Interviewer: The target is a bacterial ParE-like toxin domain protein from a type II toxin-antitoxin system: MYRRFISNSAKRSIKKLPLTVRKILFKETEIIERNPYAGEKLSSSLSFLYSFHFSINSIAYRAVYTVNEEKKEITFHLVGVRENFYEKVRRLFR

The starting binder is a nanobody: EVQLVESGGGLVKPGGSLRLSCAASGFPVRYLTLAWFRQAPGKEREFVSAIGGDGRTDYADSVKGRFTISRDNAKNSLYLQMNSLRAEDTAVYYCAADYGFPPPDNYDYWGQGTLVTVSS

Backbone model:
């Protein structure tokens, strides 16, 4: 089992979501604690990140995270709707 | 919104015991790190104990061995068992919560507090 960490940027993005979406987000991402490679590895300059995809009421969401294999830790950095999500990720990690 | 309500405070003699409770609502505590802080009159709020979503516990040195933090995810609640109470344990005790793994003294959600008085 991997320990789940939530960065400050992830906390801010989570707080923008409705409470019902937050509950579903945490439930849907539980699998990453058992299998941190359930998300898709991003490409190019963001290849250190994984993105987990999920939908709630036909709205597509993304959660990006990093994996520390040595410490068995996962860290979420940003969560949001699919639209312009990876532009926001690039801005966070410039 | 995460809401936290403490209970179980009261007056107790030195050497006595109390159990504090914190009822959470609005979010499952299983996804939160939960903590107790306390503030004595005229002093800054200080860390007492924390319990993470993975069950890992932490204690301030001043309470280690006397206080036990626990959680009940089914009841959405946090507890603090306080034994061998001393006059210096007199304070308002606060329940706190945050998402994931928070820094020890920087929590986003707080209860209103419950007063514990340890006096002869």
């Amino acid at each position: 089992m991997y320990r789940r960490f939530i960065s400050n940027s992830a906390k801010r993005s989570i707080k923008k979501l409705p409470l019902t979406v937050r509950k579903i987000l945490f439930k849907e991402t539980e699998i990453i604690e058992r299998n941190p490679y359930a998300g898709e590895k991003l490409s190019s300059s963001l290849s250190f990140l994984y993105s987990f995809h999920f939908s709630i009421n036909s709205i597509a969401y993304r959660a990006v995270y990093t994996v520390n294999e040595e410490k068995k830790e996962i860290t979420f950095h940003l969560v949001g709707v699919r639209e312009n999500f990876y532009e926001k990720v690039r801005r966070l990690f410039r | 919104e995460v809401q936290l309500v403490e209970s179980g405070g009261g007056l107790v003699k030195p050497g006595g015991s109390l159990r504090l409770s914190c009822a959470a609502s609005g979010f499952p505590v299983r996804y939160l790190t939960l903590a107790w802080f306390r503030q004595a009159p005229g002093k800054e709020r200080e860390f007492v104990s924390a319990i993470g979503g993975d069950g890992r516990t932490d204690y301030a040195d001043s309470v280690k061995g006397r206080f036990t933090i626990s959680r009940d995810n089914a009841k959405n609640s946090l507890y603090l068992q306080m034994n061998s109470l001393r006059a210096e344990d007199t304070a308002v005790y606060y329940c706190a919560a945050d998402y994931g793994f928070p820094p020890p003294d920087n929590y986003d959600y707080w209860g209103q507090g419950t007063l514990v008085t340890v006096s002869s």

How does it sit?

Designer: Every structure and binding outcome here is computed rather than measured. Numbering is sequential along each chain, not by an antibody scheme.

In the binder's CDR1, Phe27 lies against target Leu19, Arg22, Lys23 and Phe26, while Arg30 and Tyr31 engage target Glu30. In CDR2, Asp54 and Arg56 both meet target Arg3. In CDR3, Asp98 and Asp108 form salt bridges with target Lys11 and Lys15 respectively, Tyr99 hydrogen-bonds to target Arg22, and Phe101 rests on target Phe5. This design is the current lead.

Interviewer: Is the variant with D98K and Y99F worse at binding than the current lead?

Designer: Yes, it is predicted to be far worse, with no reliable pose. Lysine puts a positive charge where binder Asp98 pairs with target Lys11, and phenylalanine lacks the hydroxyl for bonding to target Arg22. Both replacements could contribute.

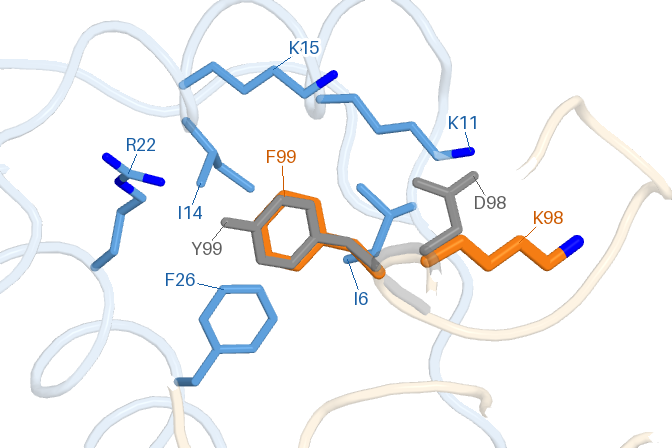
Y99F and D98K, with old side chains gray, new ones orange, and target residues including Lys11 and Arg22 blue. The close-ups each come from a single predicted structure, whose polar contacts are dashed; the text follows the consensus of the predictions, so the two can differ.

Interviewer: Does combining F27I, D98Y and Y99Q enhance binding?

Designer: No, it sharply reduces predicted binding. The binder gives up aromatic rings beside target Phe26 and the acid facing target Lys11. No trustworthy arrangement emerges, so I can't say which loss matters most.

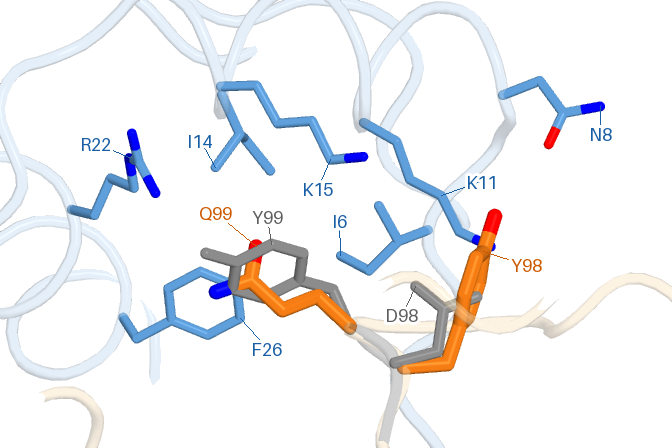
Y99Q and D98Y laid onto the earlier pose, near target Lys11, Ile14, Arg22 and Phe26.

Interviewer: Does F27N alone gain or lose affinity?

Designer: It loses a great deal of predicted affinity, and the binder's placement becomes uncertain. Asparagine is small and polar, so it probably cannot cover the surface that Phe27 covers around target Leu19 and Phe26. This particular design seems to depend on that packing.

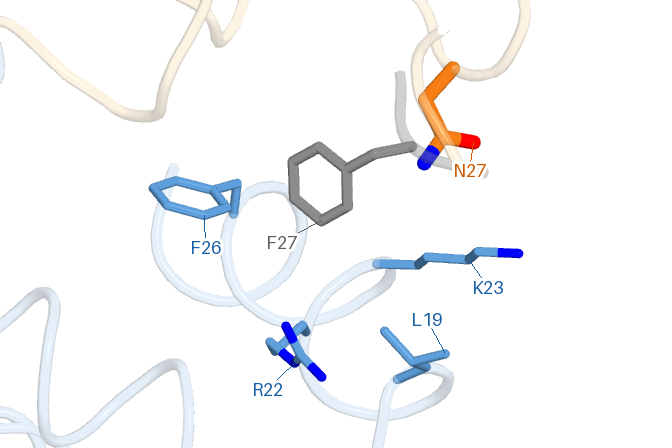
F27N beside target Leu19, Arg22, Lys23 and Phe26.

Interviewer: Do D98Y, F101I and P102D together disrupt association with the target?

Designer: Yes, modelled association is severely disrupted, leaving no dependable pose. The replacements remove the charge paired with target Lys11 and the ring on target Phe5. Binder Pro102 has no steady contact, but may help shape the loop. Their effects can't be separated.

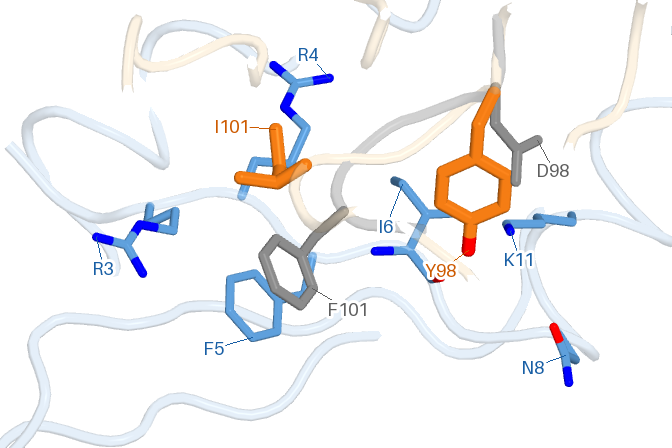
F101I and D98Y laid onto the earlier pose, near target Phe5 and Lys11.

Interviewer: Y99F by itself: good idea or bad idea for binding?

Designer: Bad idea by the prediction; binding drops. The ring still lies against target Ile14, Lys15 and Phe26, but the hydrogen bond to target Arg22 goes. Since only the hydroxyl is removed, that bond appears to be worth keeping.

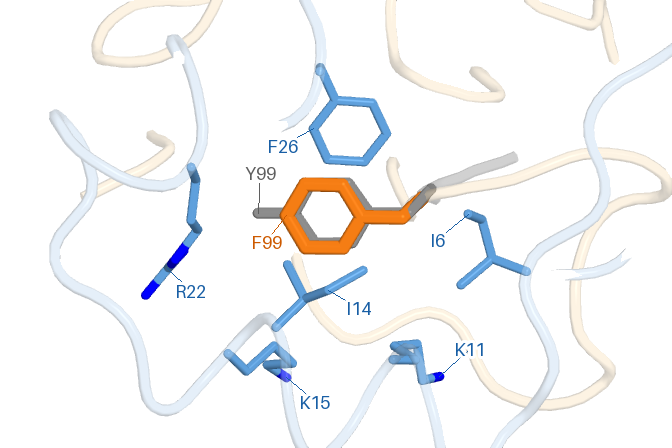
Y99F among target Ile14, Lys15, Arg22 and Phe26.

Interviewer: What's Y99Q likely to do to binding?

Designer: It is expected to diminish it greatly. Glutamine keeps contact with target Phe26 but loses target Ile14, Lys15 and the bond to Arg22. A flexible amide apparently can't substitute for a broad ring that also holds a polar group in place.

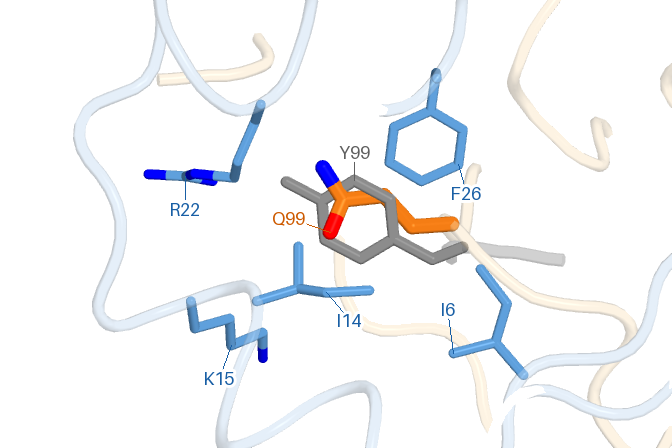
Y99Q with target Ile14, Lys15, Arg22 and Phe26.

Interviewer: Is the variant with D58Q and G100F worse than the current lead?

Designer: No, it's predicted to bind better, and it becomes the current lead. Binder Gly100 only grazes target Arg4 and Ile6, whereas phenylalanine nestles among target Arg4, Phe5, Ile6, Phe26 and Phe76. Binder Phe101 gains a backbone hydrogen bond with target Ile6, although binder Asp54 loses its salt bridge to target Arg3.

Binder Gln58 merely brushes that arginine. Filling the largely hydrophobic space between the target's strands and helix seems the likelier benefit, but neither replacement is isolated here.

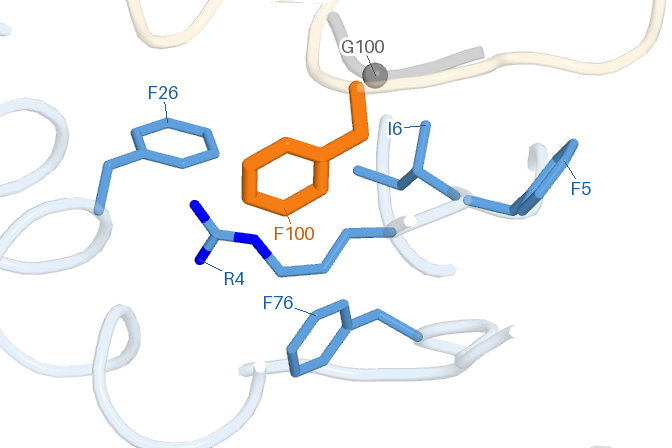
G100F among target Arg4, Phe5, Ile6, Phe26 and Phe76.

Interviewer: Does F27Y enhance binding?

Designer: No, computed binding falls steeply. Of the old ring's partners, tyrosine keeps only target Lys23. Binder Pro28 also leaves that lysine, and binder Tyr31 loses its packing and hydrogen bond with target Glu30. The added hydroxyl may fit poorly and displace CDR1.

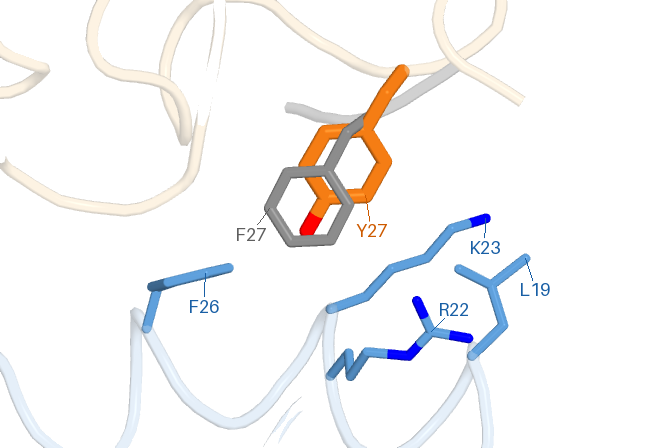
F27Y beside target Leu19, Arg22, Lys23 and Phe26.

Interviewer: Explain whether the variant with Y99L, F101D and Y109D gains or loses affinity.

Designer: It loses heavily in predicted affinity, and has no convincing docked position. The binder sheds the Tyr99 ring and its bond to target Arg22, along with the Phe101 ring on target Arg3 and Phe5. Binder Tyr109 makes only glancing contact beforehand. Adding acids near a basic surface doesn't seem to compensate for lost packing.

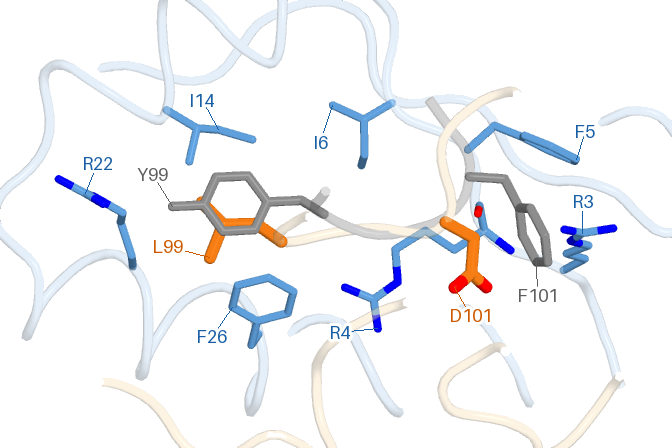
Y99L and F101D near target Arg3, Phe5, Ile14, Arg22 and Phe26.

Interviewer: Does Y99E disrupt association?

Designer: Yes, it is predicted to disrupt it badly, and no clear pose results. Glutamate could in principle pair with target Arg22, but the tyrosine also lies against target Ile6, Ile14 and Phe26. Burying a charge among those hydrophobic groups is probably costly.

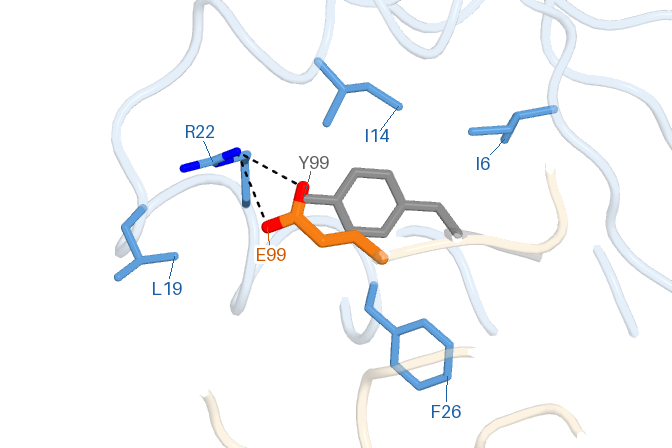
Y99E with target Ile6, Ile14, Arg22 and Phe26.

Interviewer: R56E with F100D: good idea or bad idea?

Designer: Bad idea; predicted binding plunges. Binder Glu56 turns a like-charge encounter with target Arg3 into a salt bridge, and binder Asp54 regains its own. But Asp100 only skims target Arg4 and Ile6, binder Tyr99 loses target Ile6, and binder Phe101 loses target Arg3 and its backbone bond to target Arg4. Emptying the hydrophobic space seems to outweigh the improved charge pairing.

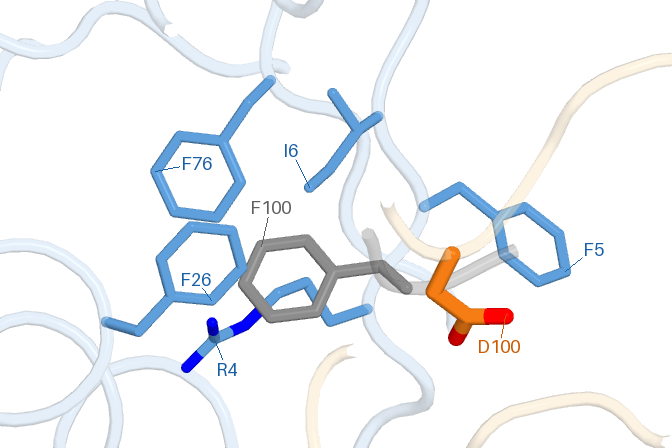
F100D among target Arg4, Phe5, Ile6, Phe26 and Phe76.

Interviewer: What are F100A, P104L and N106D likely to do together?

Designer: Diminish binding, according to the prediction. Binder Ala100 scarcely reaches target Ile6, and its neighbours Tyr99 and Phe101 again lose contacts with that strand. Binder Asp106 drops the asparagine's hydrogen bonds to target Asn8 and Lys11. Binder Leu104 picks up packing against target Asn8, apparently too little to compensate.

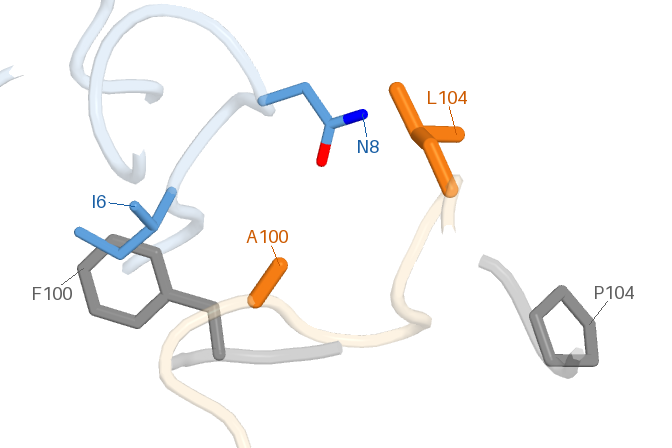
F100A and P104L near target Ile6 and Asn8, with the old binder laid onto the new pose.

Interviewer: Is the variant with R56K, P102L and D108G worse than the current lead?

Designer: Yes, its computed binding is far worse, with no credible placement. Glycine removes binder Asp108's salt bridges to target Lys11 and Lys15, and lysine keeps a positive charge at the position facing target Arg3. Losing a proline while adding a glycine may also loosen CDR3. No single cause is established.

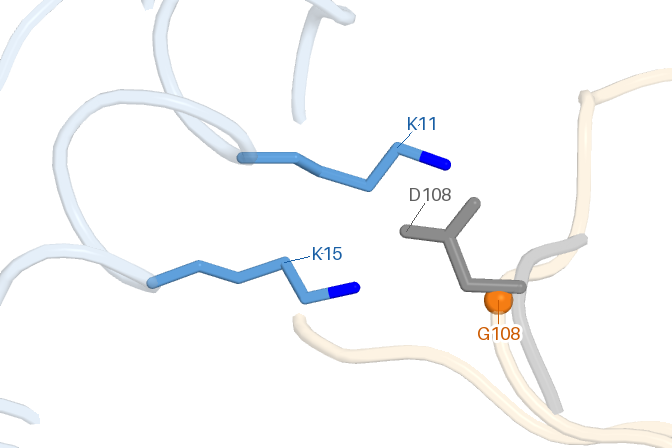
D108G laid onto the earlier pose, beside target Lys11 and Lys15.

Interviewer: Does R56L enhance binding?

Designer: Yes, it enhances predicted binding, and this variant becomes the current lead. Leucine still lies against target Arg3, without bringing a positive charge next to it. Binder Asp54 recovers its salt bridge to that arginine, and binder Asp98 gains one to target Lys15. The likely benefit is keeping the packing while relieving repulsion.

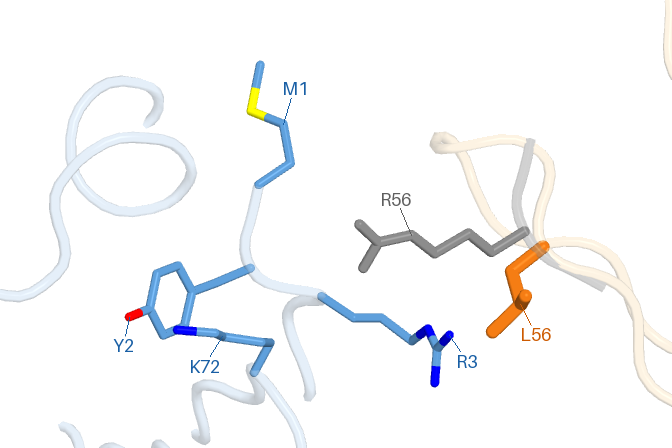
R56L near target Met1, Tyr2, Arg3 and Lys72.

Interviewer: Does the variant with F27N, Y31F and Y109W gain or lose affinity?

Designer: It gains predicted affinity, so all three replacements enter the current lead. Binder Asn27 touches target Leu19 and hydrogen-bonds to target Lys23, while binder Pro28 also reaches that leucine. Binder Phe31 rests against target Lys23 and Phe26, and Trp109 keeps the tyrosine's contact with target Lys15. CDR1's links to target Glu30 disappear, and binder Asp54 switches from target Arg3 to Arg4, coming near the like-charged target Glu33.

F27N alone is strongly unfavorable in the starting design, so context matters. Phe31 or the earlier replacements may support a different CDR1 fit, but none can take sole credit.

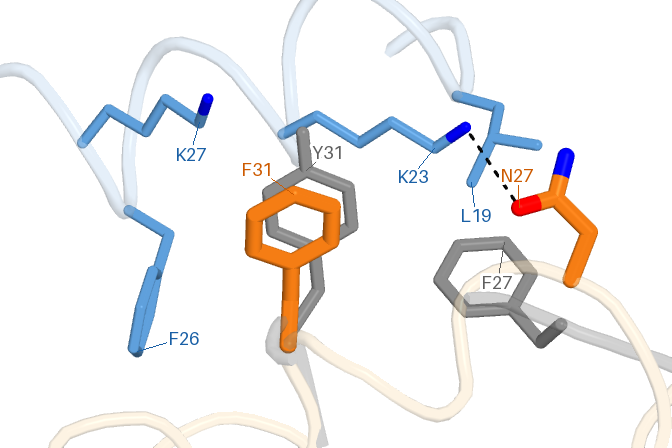
F27N and Y31F near target Leu19, Lys23, Phe26 and Lys27, with the old binder laid onto the new pose.

Interviewer: Does Y99L disrupt association?

Designer: Yes, modelled association weakens. Tyrosine lies against target Ile14, Lys15 and Arg22 and hydrogen-bonds to that arginine, whereas leucine makes only faint contacts. Binder Asp98 also loses packing with target Lys11, and binder Phe100 with target Ile14. Hydrophobicity alone seems insufficient without tyrosine's reach and hydroxyl.

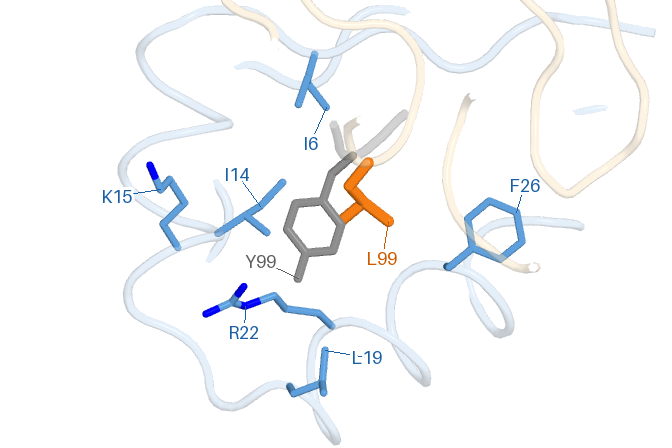
Y99L among target Ile6, Ile14, Lys15, Arg22 and Phe26.

Interviewer: Which design comes out best overall?

Designer: The one carrying F27N, Y31F, R56L, D58Q, G100F and Y109W. It is predicted to bind far better than the start, with a confidently modelled interface.

Its sequence is: EVQLVESGGGLVKPGGSLRLSCAASGNPVRFLTLAWFRQAPGKEREFVSAIGGDGLTQYADSVKGRFTISRDNAKNSLYLQMNSLRAEDTAVYYCAADYFFPPPDNYDWWGQGTLVTVSS

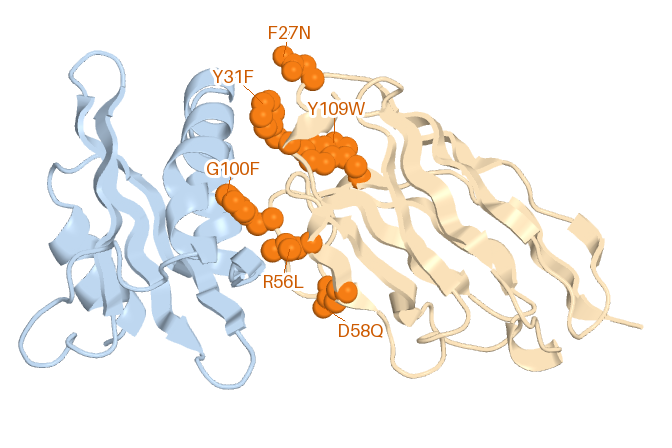
The whole final complex, with the target pale blue, the binder pale orange, and side chains that differ from the start as orange spheres.

Interviewer: What does this target want from a binder?

Designer: The predictions favor an aromatic core in CDR3. Binder position 99 prefers tyrosine, which combines packing with a hydrogen bond to target Arg22. Position 100 suits phenylalanine, reaching target Ile6, Ile14, Leu25, Phe26 and Phe76. Binder Phe101 covers target Arg3 and Phe5 while its backbone pairs with that strand.

Around the core, the favored designs keep binder Asp98 and Asp108 opposite target Lys11 and Lys15, and binder Asn106 bonded to target Asn8, though these positions change only in combinations. Beside target Arg3, binder position 56 does better with leucine than arginine. In CDR1, Asn27 with Phe31 suits the helix around target Lys23, as part of a combination that includes binder Trp109.

The predictions argue against replacing binder Tyr99, putting small or acidic residues in the aromatic core, stripping CDR3 of its acids, or changing binder Phe27 to tyrosine or asparagine on its own.